Tuning an antibody against glycine cleavage system H protein

The target was glycine cleavage system H protein from Flavobacteriaceae: MLQVPKNRYYTKDHLWLQKIGIYDFYVGITDFGQKELGTIDLIELTPKKKLLKEGTSWGVVYGINNILNLMTPFDCVILERNEELQKHITYINTAPYKYWFAILSSKIETASLLTYQEYKELTQ

The starting binder was an antibody Fv: VH: EVKLVESGGGLVKPGGSLKLSCAASGFTVSDYNISWVRQTPEKRLEWVATIDGNEGEVYSLDSVKGRFTFFRDNARNTLYLQMSSLRSEDTAMYFCSRLPMLKPKSYWGQGTLVTVSS VL: DVLMTQTPLSLPVGLGDQASISCRSSQSLVDGSGDNYLEWYLQKPGQSPKLLIYKASNRGSGVPDRFSGSGSGTDFTLKISRVEAEDLGVYYCFQSRRLPLTFGGGTKLEIK

In silico complex, binder last:
Amino acid sequence: MLQVPKNRYYTKDHLWLQKIGIYDFYVGITDFGQKELGTIDLIELTPKKKLLKEGTSWGVVYGINNILNLMTPFDCVILERNEELQKHITYINTAPYKYWFAILSSKIETASLLTYQEYKELTQ
Amino acid sequence: EVKLVESGGGLVKPGGSLKLSCAASGFTVSDYNISWVRQTPEKRLEWVATIDGNEGEVYSLDSVKGRFTFFRDNARNTLYLQMSSLRSEDTAMYFCSRLPMLKPKSYWGQGTLVTVSS
Amino acid sequence: DVLMTQTPLSLPVGLGDQASISCRSSQSLVDGSGDNYLEWYLQKPGQSPKLLIYKASNRGSGVPDRFSGSGSGTDFTLKISRVEAEDLGVYYCFQSRRLPLTFGGGTKLEIK
């Protein structure tokens, strides 16, 4: 059964967001997202501190079954990238909620994001 | 069965206060985004606020900020809307709703009528 | 704010006729993956609104197949292929892409 932790926000495009400040979020891909990709073998992320407009790609995840373009659904700034990802790339498949990809800063209205239950209903 | 039941409406003079309730059953209010929507006497629908299901963050119309306060009581599985400084333009049927969020169902209560009249 | 403009405001029809209602938004409701944040609701007299269409073209749960939605971006249409007496009421379009969330002004469907 796919995991969907309670303490995060979700997007329909299989990102999870965990709030760590007023405007700051860890972001990664969901268990559903990693399952659709299969074994992940490469991740490319944009440079940090870049202003991203809604709909802009901030990375690409390459799996054996598929490719996921990481598209922001809102205006944001990449504050940090997880520099340890390449060392632990296959752990994203087994622990997708532990291995965040980036820290985003955004004034996103969280009522526009999915709750865990809403995301669960969307993907199951 | 998912249900939402609004109550607390009534007749009040301009500048007055009312507290509305939205009692939920069949789901946990903290698991969903829940919205207040009002319908004017002219039958126009107007979104008033959404309370996010995680942290209870409130997003509302600018015209009600500072006058309407939104609460969630998880123990009672109920949302509250405390209205103050009411104006004639606040006259409406007030609904609480679980909007679809890209899914094939929405849930609405029956509404509770608020009338602001001199 | 996203302005939602419905036409017509009143639509008299005969039973069994086709009906068509238009909704235009002042901003695009489609996102980068092609999903439209546009819903259609029916409110029958004395009732709360009931979802008919979500994501511009998907029928809500339990909604008869005589209801169909189409369009993308800023122009949307609701069609009823064969109007029945139970279809009478006020139809609203609604955008859920941007706060504040906004409804169209409504279209009253009524018998000639």
């Amino acid at each position: 059964m796919l995991q969907v932790p309670k303490n995060r926000y979700y997007t329909k495009d299989h990102l999870w967001l965990q709030k760590i400040g007023i405007y700051d979020f860890y972001v990664g891909i969901t268990d559903f997202g990693q399952k659709e990709l299969g074994t992940i073998d490469l991740i490319e992320l944009t440079p940090k501190k870049k202003l991203l407009k809604e709909g802009t790609s901030w990375g690409v995840v390459y799996g054996i079954n598929n490719i996921l373009n990481l598209m922001t659904p809102f205006d944001c700034v990449i504050l940090e990238r997880n520099e340890e990802l390449q060392k632990h790339i296959t752990y994203i498949n087994t622990a997708p909620y532990k291995y965040w990809f980036a820290i985003l800063s955004s004034k996103i209205e969280t009522a526009s994001l999915l709750t865990y239950q809403e995301y669960k209903e969307l993907t199951q | 069965e998912v249900k939402l039941v609004e109550s607390g409406g009534g007749l009040v003079k301009p500048g007055g206060s009312l507290k509305l309730s939205c009692a939920a059953s069949g789901f946990t209010v903290s698991d969903y985004n829940i919205s207040w929507v009002r319908q004017t006497p002219e039958k126009r629908l107007e979104w008033v606020a959404t309370i996010d299901g995680n942290e209870g963050e409130v997003y509302s119309l600018d015209s009600v900020k500072g006058r309407f306060t939104f609460f969630r009581d998880n123990a009672r599985n109920t949302l509250y809307l405390q209205m103050s400084s009411l104006r004639s333009e606040d006259t409406a049927m007030y609904f609480c709703s679980r909007l679809p969020m890209l899914k094939p169902k929405s849930y609405w209560g029956q509404g509770t009528l608020v009338t602001v009249s001199s | 704010d996203v302005l939602m403009t419905q036409t017509p405001l009143s639509l008299p029809v005969g039973l069994g006729d086709q009906a068509s209602i238009s909704c235009r938004s002042s901003q695009s409701l489609v996102d980068g993956s092609g999903d439209n944040y546009l819903e259609w609701y029916l409110q029958k007299p004395g009732q709360s609104p009931k979802l008919l269409i979500y994501k511009a073209s998907n029928r809500g749960s339990g909604v008869p197949d005589r209801f169909s939605g189409s369009g993308s971006g800023t122009d949307f249409t609701l069609k009823i292929s064969r109007v029945e007496a139970e279809d009478l009421g006020v139809y609203y379009c609604f955008q859920s892409r941007r706060l504040p969330l906004t409804f169209g002004g409504g279209t009253k469907l009524e018998i000639k």

The site centred on the target's stretch from Glu109 to Leu122, which lay mostly against the heavy chain, as did its Tyr9. The light chain reached the target's Lys12, Glu54 and Glu109. Below, antibody residues are marked heavy or light and numbered sequentially along each chain, and unmarked residues belong to the target. Every structure and outcome came from a computer prediction, and none was measured.

Mutant 1. The swap was heavy aspartate 52 to phenylalanine. In CDR-H2, the aspartate had hydrogen-bonded to Tyr9 and Thr110 and rested against Ala111. By the model, the mutant was far less likely to bind than the starting design. No reliable pose emerged, perhaps because a bulky ring could neither fit the space nor replace the hydrogen bonds.

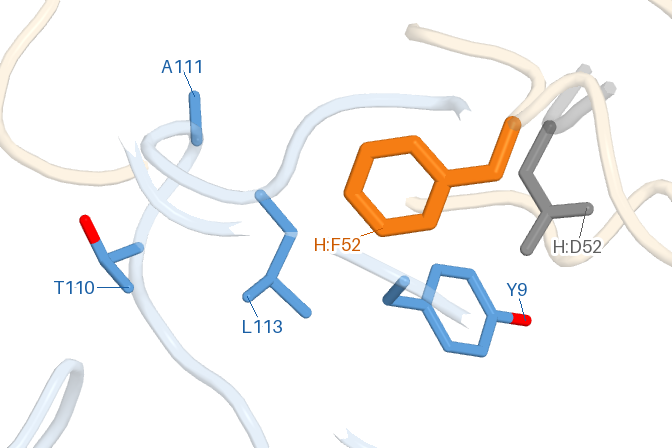
Heavy aspartate 52 (gray) to phenylalanine (orange), with the target's Tyr9, Thr110 and Ala111 in blue. Throughout, dashed lines are the polar contacts of just the one model drawn; the text counts only contacts that most of the models share.

Mutant 2. Light leucine 101 to arginine replaced a CDR-L3 residue that had no consistent contact with the target. The model rated this design more likely to bind, and it became the current lead. The arginine hydrogen-bonded to the Ala111 backbone, and heavy Asn33 gained a hydrogen bond to Glu118. A long hydrogen-bond donor apparently bridged a gap that leucine could not.

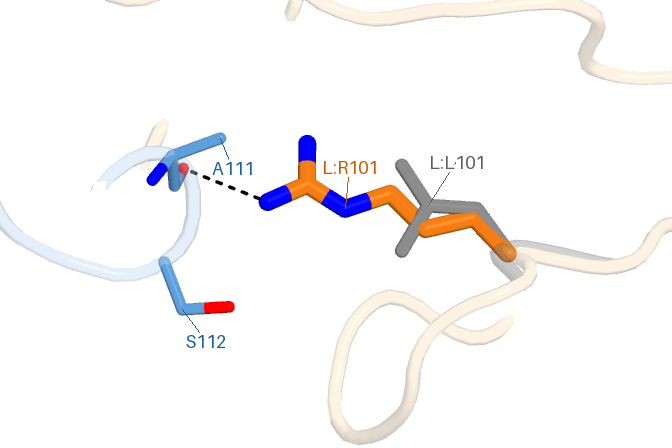
Light leucine 101 to arginine, beside the target's Ala111 and Ser112.

Mutant 3. In CDR-H1, heavy asparagine 33 to histidine altered a residue that hydrogen-bonded to Glu118 and the backbones of Ala111 and Leu113. The predicted chance of binding hardly moved, so the swap was not kept. Histidine traded the Ala111 bond for one to the Thr110 backbone, lost the side-chain bond to Glu118 and leaned on Ala111 and Thr115. Gains and losses seemed to cancel.

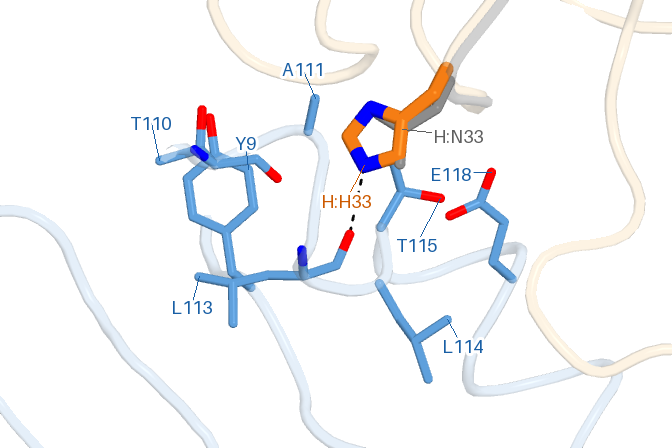
Heavy asparagine 33 to histidine, with the target's Thr110, Ala111, Leu113, Thr115 and Glu118.

Mutant 4. Three swaps came together: heavy aspartate 31 to asparagine, heavy threonine 50 to alanine and heavy glutamate 55 to isoleucine. The aspartate had hydrogen-bonded to Thr115 and Tyr116, the threonine had touched Ala111, and the glutamate had grazed Tyr9 and Lys19. Binding became less likely, by the model. The asparagine kept the old contacts and the isoleucine stayed peripheral, while the alanine only brushed Ala111. Looser packing or lost negative charge could have been responsible.

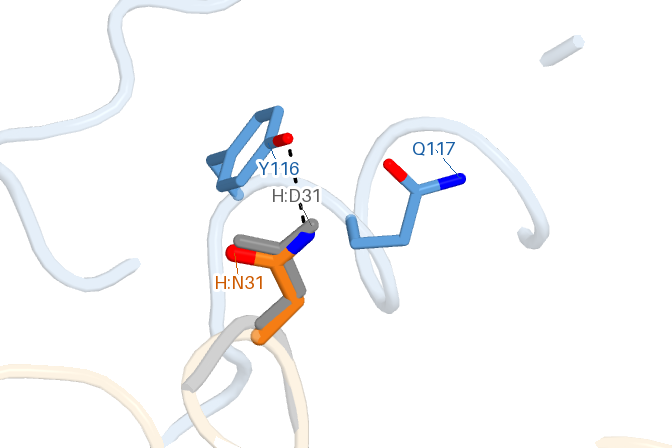
Heavy aspartate 31 to asparagine, near the target's Tyr116 and Gln117.

Mutant 5. Heavy aspartate 31 to tyrosine, made alone, revisited the CDR-H1 position lying against Tyr116 and Gln117. The model judged it less likely to bind than the current lead. Tyrosine kept that packing and the backbone bond to Thr115 but lost the hydrogen bond to Tyr116. Since both replacements tried here were neutral, the charge may have mattered too.

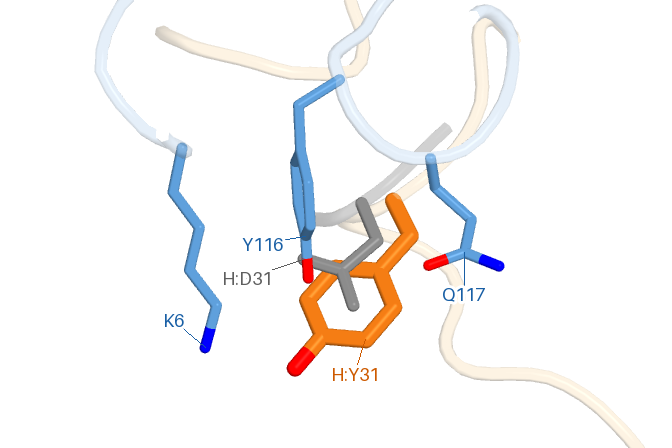
Heavy aspartate 31 to tyrosine, with the target's Lys6, Tyr116 and Gln117.

Mutant 6. Heavy lysine 103 to isoleucine changed a CDR-H3 residue that lay along Glu118, Glu121 and Leu122. The modelled likelihood of binding fell sharply, and the antibody could not be placed with confidence. Lysine probably suited this patch by offering a flexible carbon chain to the leucine and a positive charge near the glutamates.

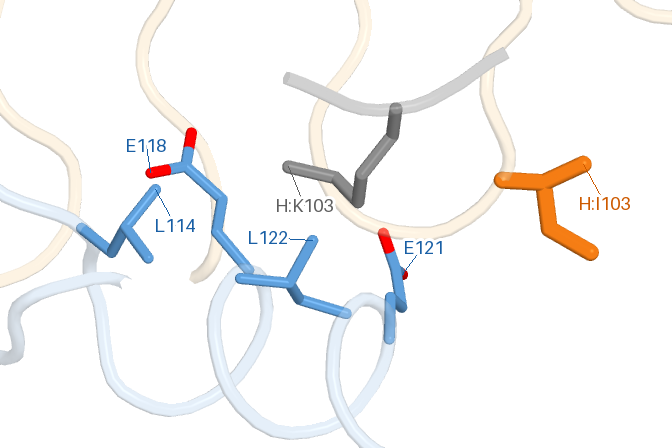
Heavy lysine 103 to isoleucine, overlaid on the earlier design's pose beside the target's Glu118, Glu121 and Leu122.

Mutant 7. Heavy asparagine 33 to arginine returned to the residue bonded to Ala111, Leu113 and Glu118. This mutant was far less likely to bind, by the model, and gave no dependable pose. Histidine had been tolerated, so arginine may have been too long for a spot so close to the target's backbone.

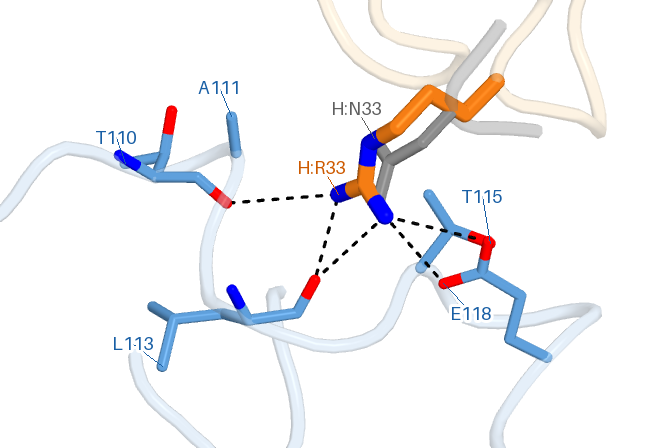
Heavy asparagine 33 to arginine, with the target's Ala111, Leu113 and Glu118.

Mutant 8. Heavy lysine 103 to tyrosine put a ring where the lysine had met Glu118, Glu121 and Leu122. The model found binding much less likely and settled on no convincing arrangement. With branched and aromatic replacements both faring badly, the position appeared to need lysine's charge or flexibility.

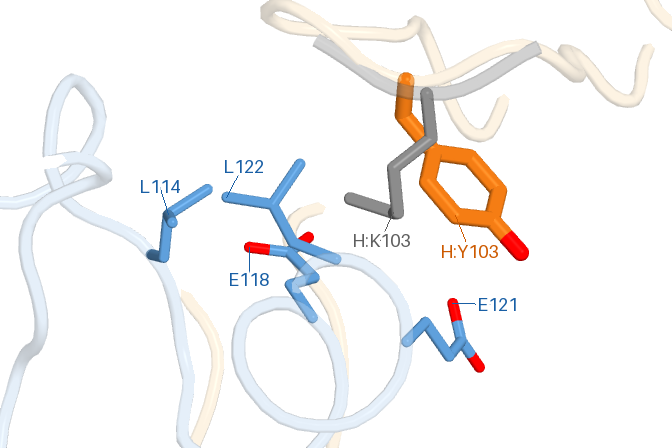
Heavy lysine 103 to tyrosine, overlaid on the earlier design's pose beside the target's Glu118, Glu121 and Leu122.

Mutant 9. Light tyrosine 37 to alanine trimmed a CDR-L1 residue that only skimmed Lys12 in the current lead. The result was less likely to bind, according to the model. Alanine made no lasting contact, heavy Asn33 lost a hydrogen bond to Glu118, and heavy Asp52 stopped packing against Thr110 and Ala111. The ring may have braced the neighbouring loops.

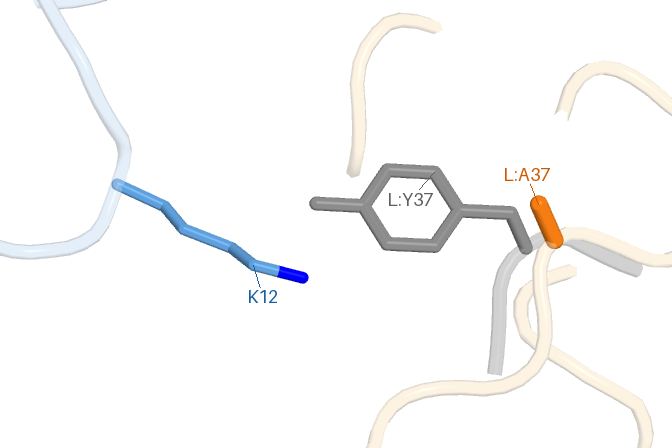
Light tyrosine 37 to alanine, near the target's Lys12.

Mutant 10. This design combined heavy tyrosine 32 to arginine, heavy leucine 102 to phenylalanine and light arginine 101 to glutamine. The old residues had touched, respectively, the helix bearing Gln117, Glu118 and Glu121, then Lys12, and the Ala111 backbone. The predicted chance of binding dropped. Heavy Arg32 formed a salt bridge with Glu121 and heavy Phe102 still met Lys12, but light Gln101 lost the Ala111 bond. That loss was a plausible cause, though the swaps were not separated.

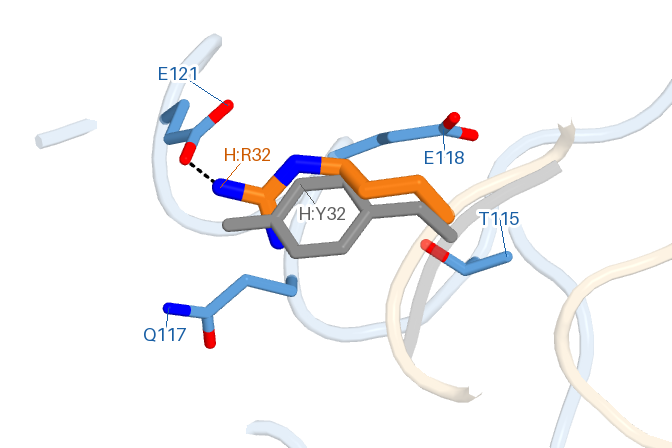
Heavy tyrosine 32 to arginine, with the target's Gln117, Glu118 and Glu121.

Mutant 11. Light leucine 99 to phenylalanine enlarged a CDR-L3 residue resting on Glu109. By the model, binding was more likely, and the swap joined light Arg101 in the current lead. The ring covered Ala111 and Ser112 as well as Glu109, while heavy Asn33 gained packing against Ala111. The broader side chain probably filled space that leucine had left open.

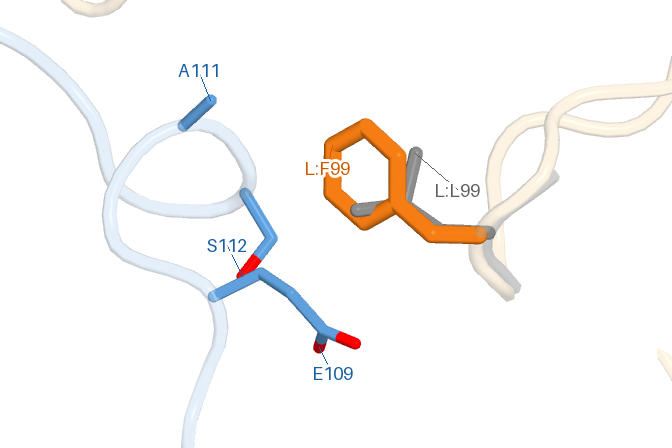
Light leucine 99 to phenylalanine, with the target's Glu109, Ala111 and Ser112.

Mutant 12. Light arginine 97 to aspartate reversed the charge of a CDR-L3 residue salt-bridged to Glu54. That made the antibody far less likely to bind, by the model. The aspartate sat close to Glu54, and neighbouring light Arg98 lost its own bridge to that glutamate. Repulsion between the acids was the likely reason.

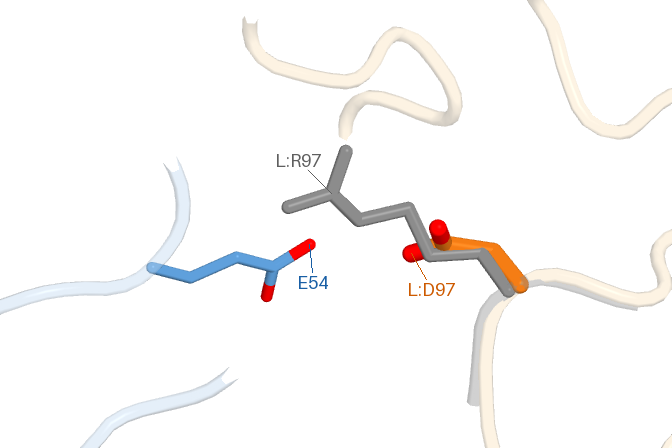
Light arginine 97 to aspartate, beside the target's Glu54.

Mutant 13. Heavy tyrosine 32 to aspartate came with heavy methionine 101 to valine and light arginine 97 to lysine. The tyrosine had contacted Gln117, Glu118 and Glu121, the methionine Leu114 and Glu118, and the arginine Glu54. The computed likelihood of binding plunged. Valine and lysine preserved their contacts, but the aspartate lost the ring's packing and sat near Glu118, and heavy Asn33 lost bonds to Leu113 and Glu118. An acid facing an acidic helix was the main suspect, although it was never tested alone.

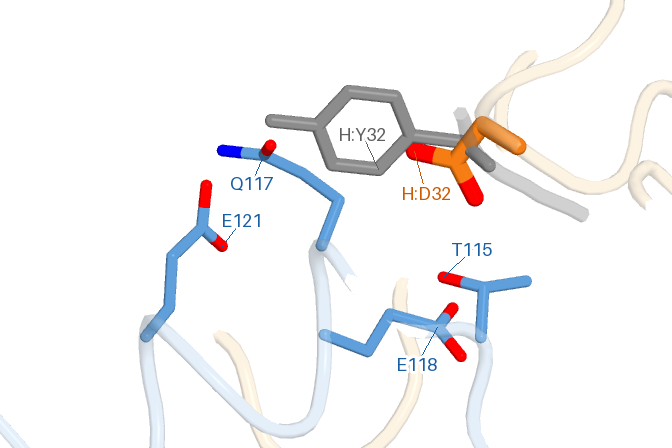
Heavy tyrosine 32 to aspartate, with the target's Gln117, Glu118 and Glu121.

Mutant 14. Light aspartate 31 to glycine removed a CDR-L1 side chain that formed a salt bridge with Lys12. The model considered this mutant much less likely to bind. Glycine made only glancing contact with Glu54, and heavy Asn33 lost a hydrogen bond to Glu118. The missing charge pair probably mattered, and glycine may also have loosened the loop.

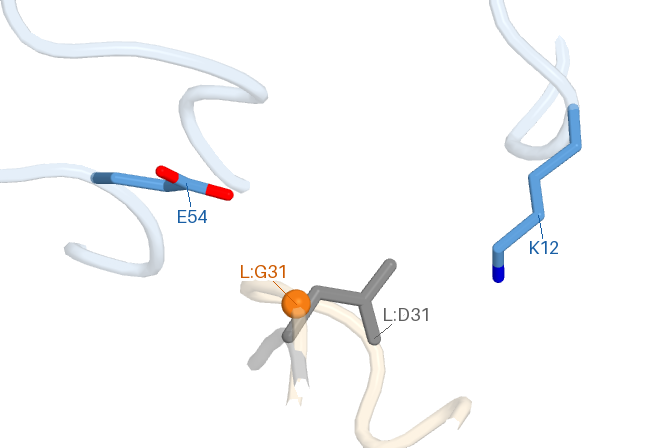
Light aspartate 31 to glycine, with the target's Lys12 and Glu54.

Mutant 15. Heavy tyrosine 59 to phenylalanine took the hydroxyl off a CDR-H2 ring that hydrogen-bonded to Thr110 and lay against Glu109 and Ala111. Binding was about as likely as before, by the model, and the current lead stayed. Phenylalanine touched all three residues without the hydrogen bonds, and heavy Glu57 gained a salt bridge to Lys19. Either the ring did most of the work or the new bridge may have compensated.

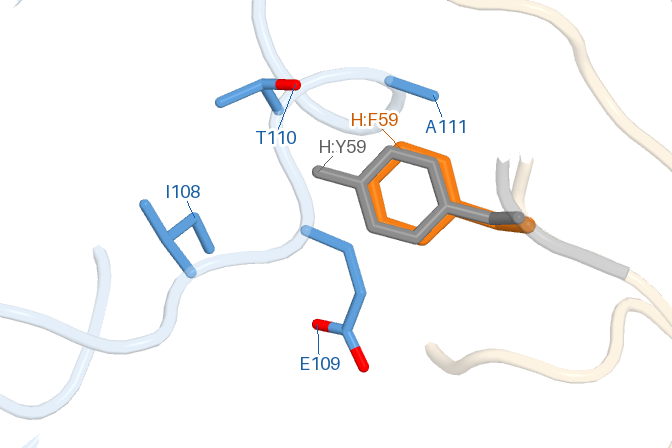
Heavy tyrosine 59 to phenylalanine, with the target's Glu109, Thr110 and Ala111.

Mutant 16. Heavy asparagine 33 to histidine was combined with heavy glutamate 55 to aspartate and light serine 33 to threonine. The asparagine had bonded to Ala111, Leu113 and Glu118, the glutamate had scarcely reached Tyr9, and the serine had hydrogen-bonded to Lys12. The model rated the combination more likely to bind, making it the current lead. Heavy His33 nestled against Ala111 and Thr115, heavy Asp55 formed a salt bridge with Lys19, and light Thr33 kept the Lys12 bond, while light Arg98 lost its bridge to Glu54. Histidine alone had changed little in an earlier lead, so the Lys19 bridge may have helped, but no single swap could be credited.

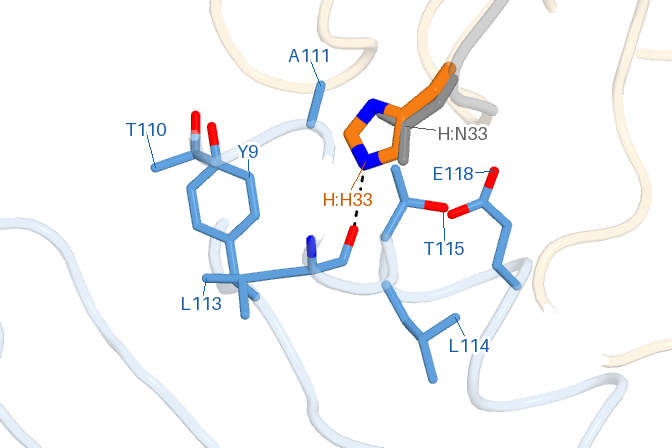
Heavy asparagine 33 to histidine, with the target's Ala111, Leu113, Thr115 and Glu118.

Mutant 16 was the best design overall, with a confidently predicted interface, and by the model it was far more likely to bind than the starting antibody. It carried light Arg101, light Phe99, heavy His33, heavy Asp55 and light Thr33.

Its sequence was: VH: EVKLVESGGGLVKPGGSLKLSCAASGFTVSDYHISWVRQTPEKRLEWVATIDGNDGEVYSLDSVKGRFTFFRDNARNTLYLQMSSLRSEDTAMYFCSRLPMLKPKSYWGQGTLVTVSS VL: DVLMTQTPLSLPVGLGDQASISCRSSQSLVDGTGDNYLEWYLQKPGQSPKLLIYKASNRGSGVPDRFSGSGSGTDFTLKISRVEAEDLGVYYCFQSRRFPRTFGGGTKLEIK

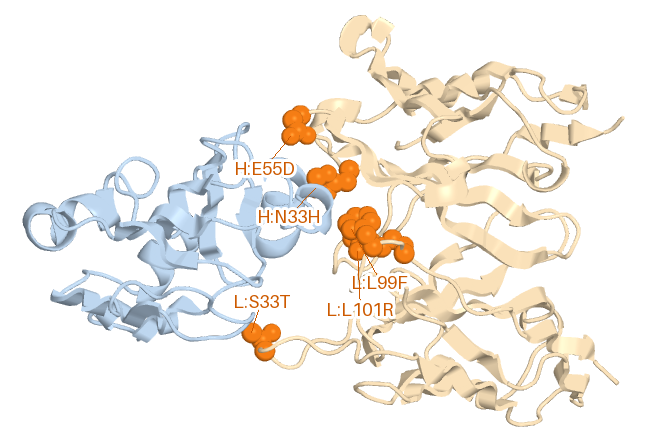
The whole final complex, with the target in pale blue, the antibody in pale orange and side chains that differ from the start as orange spheres.

Around the target's Glu109 to Leu113, the predictions favored a mix of hydrogen bonds and rings: arginine at light 101, aspartate at heavy 52, asparagine or histidine at heavy 33, and aromatic side chains at light 99 and heavy 59. Along the helix from Tyr116 to Leu122, they favored keeping heavy Asp31, heavy Lys103 and, less certainly, heavy Tyr32. Elsewhere they rewarded matched charges, with an acid at light 31 for Lys12, a base at light 97 for Glu54 and possibly aspartate at heavy 55 for Lys19. They disfavored acids placed against Glu54 or probably Glu118, a bulky ring at heavy 52, arginine at heavy 33, uncharged replacements at heavy 103, and trimming light Tyr37, even though it hardly met the target.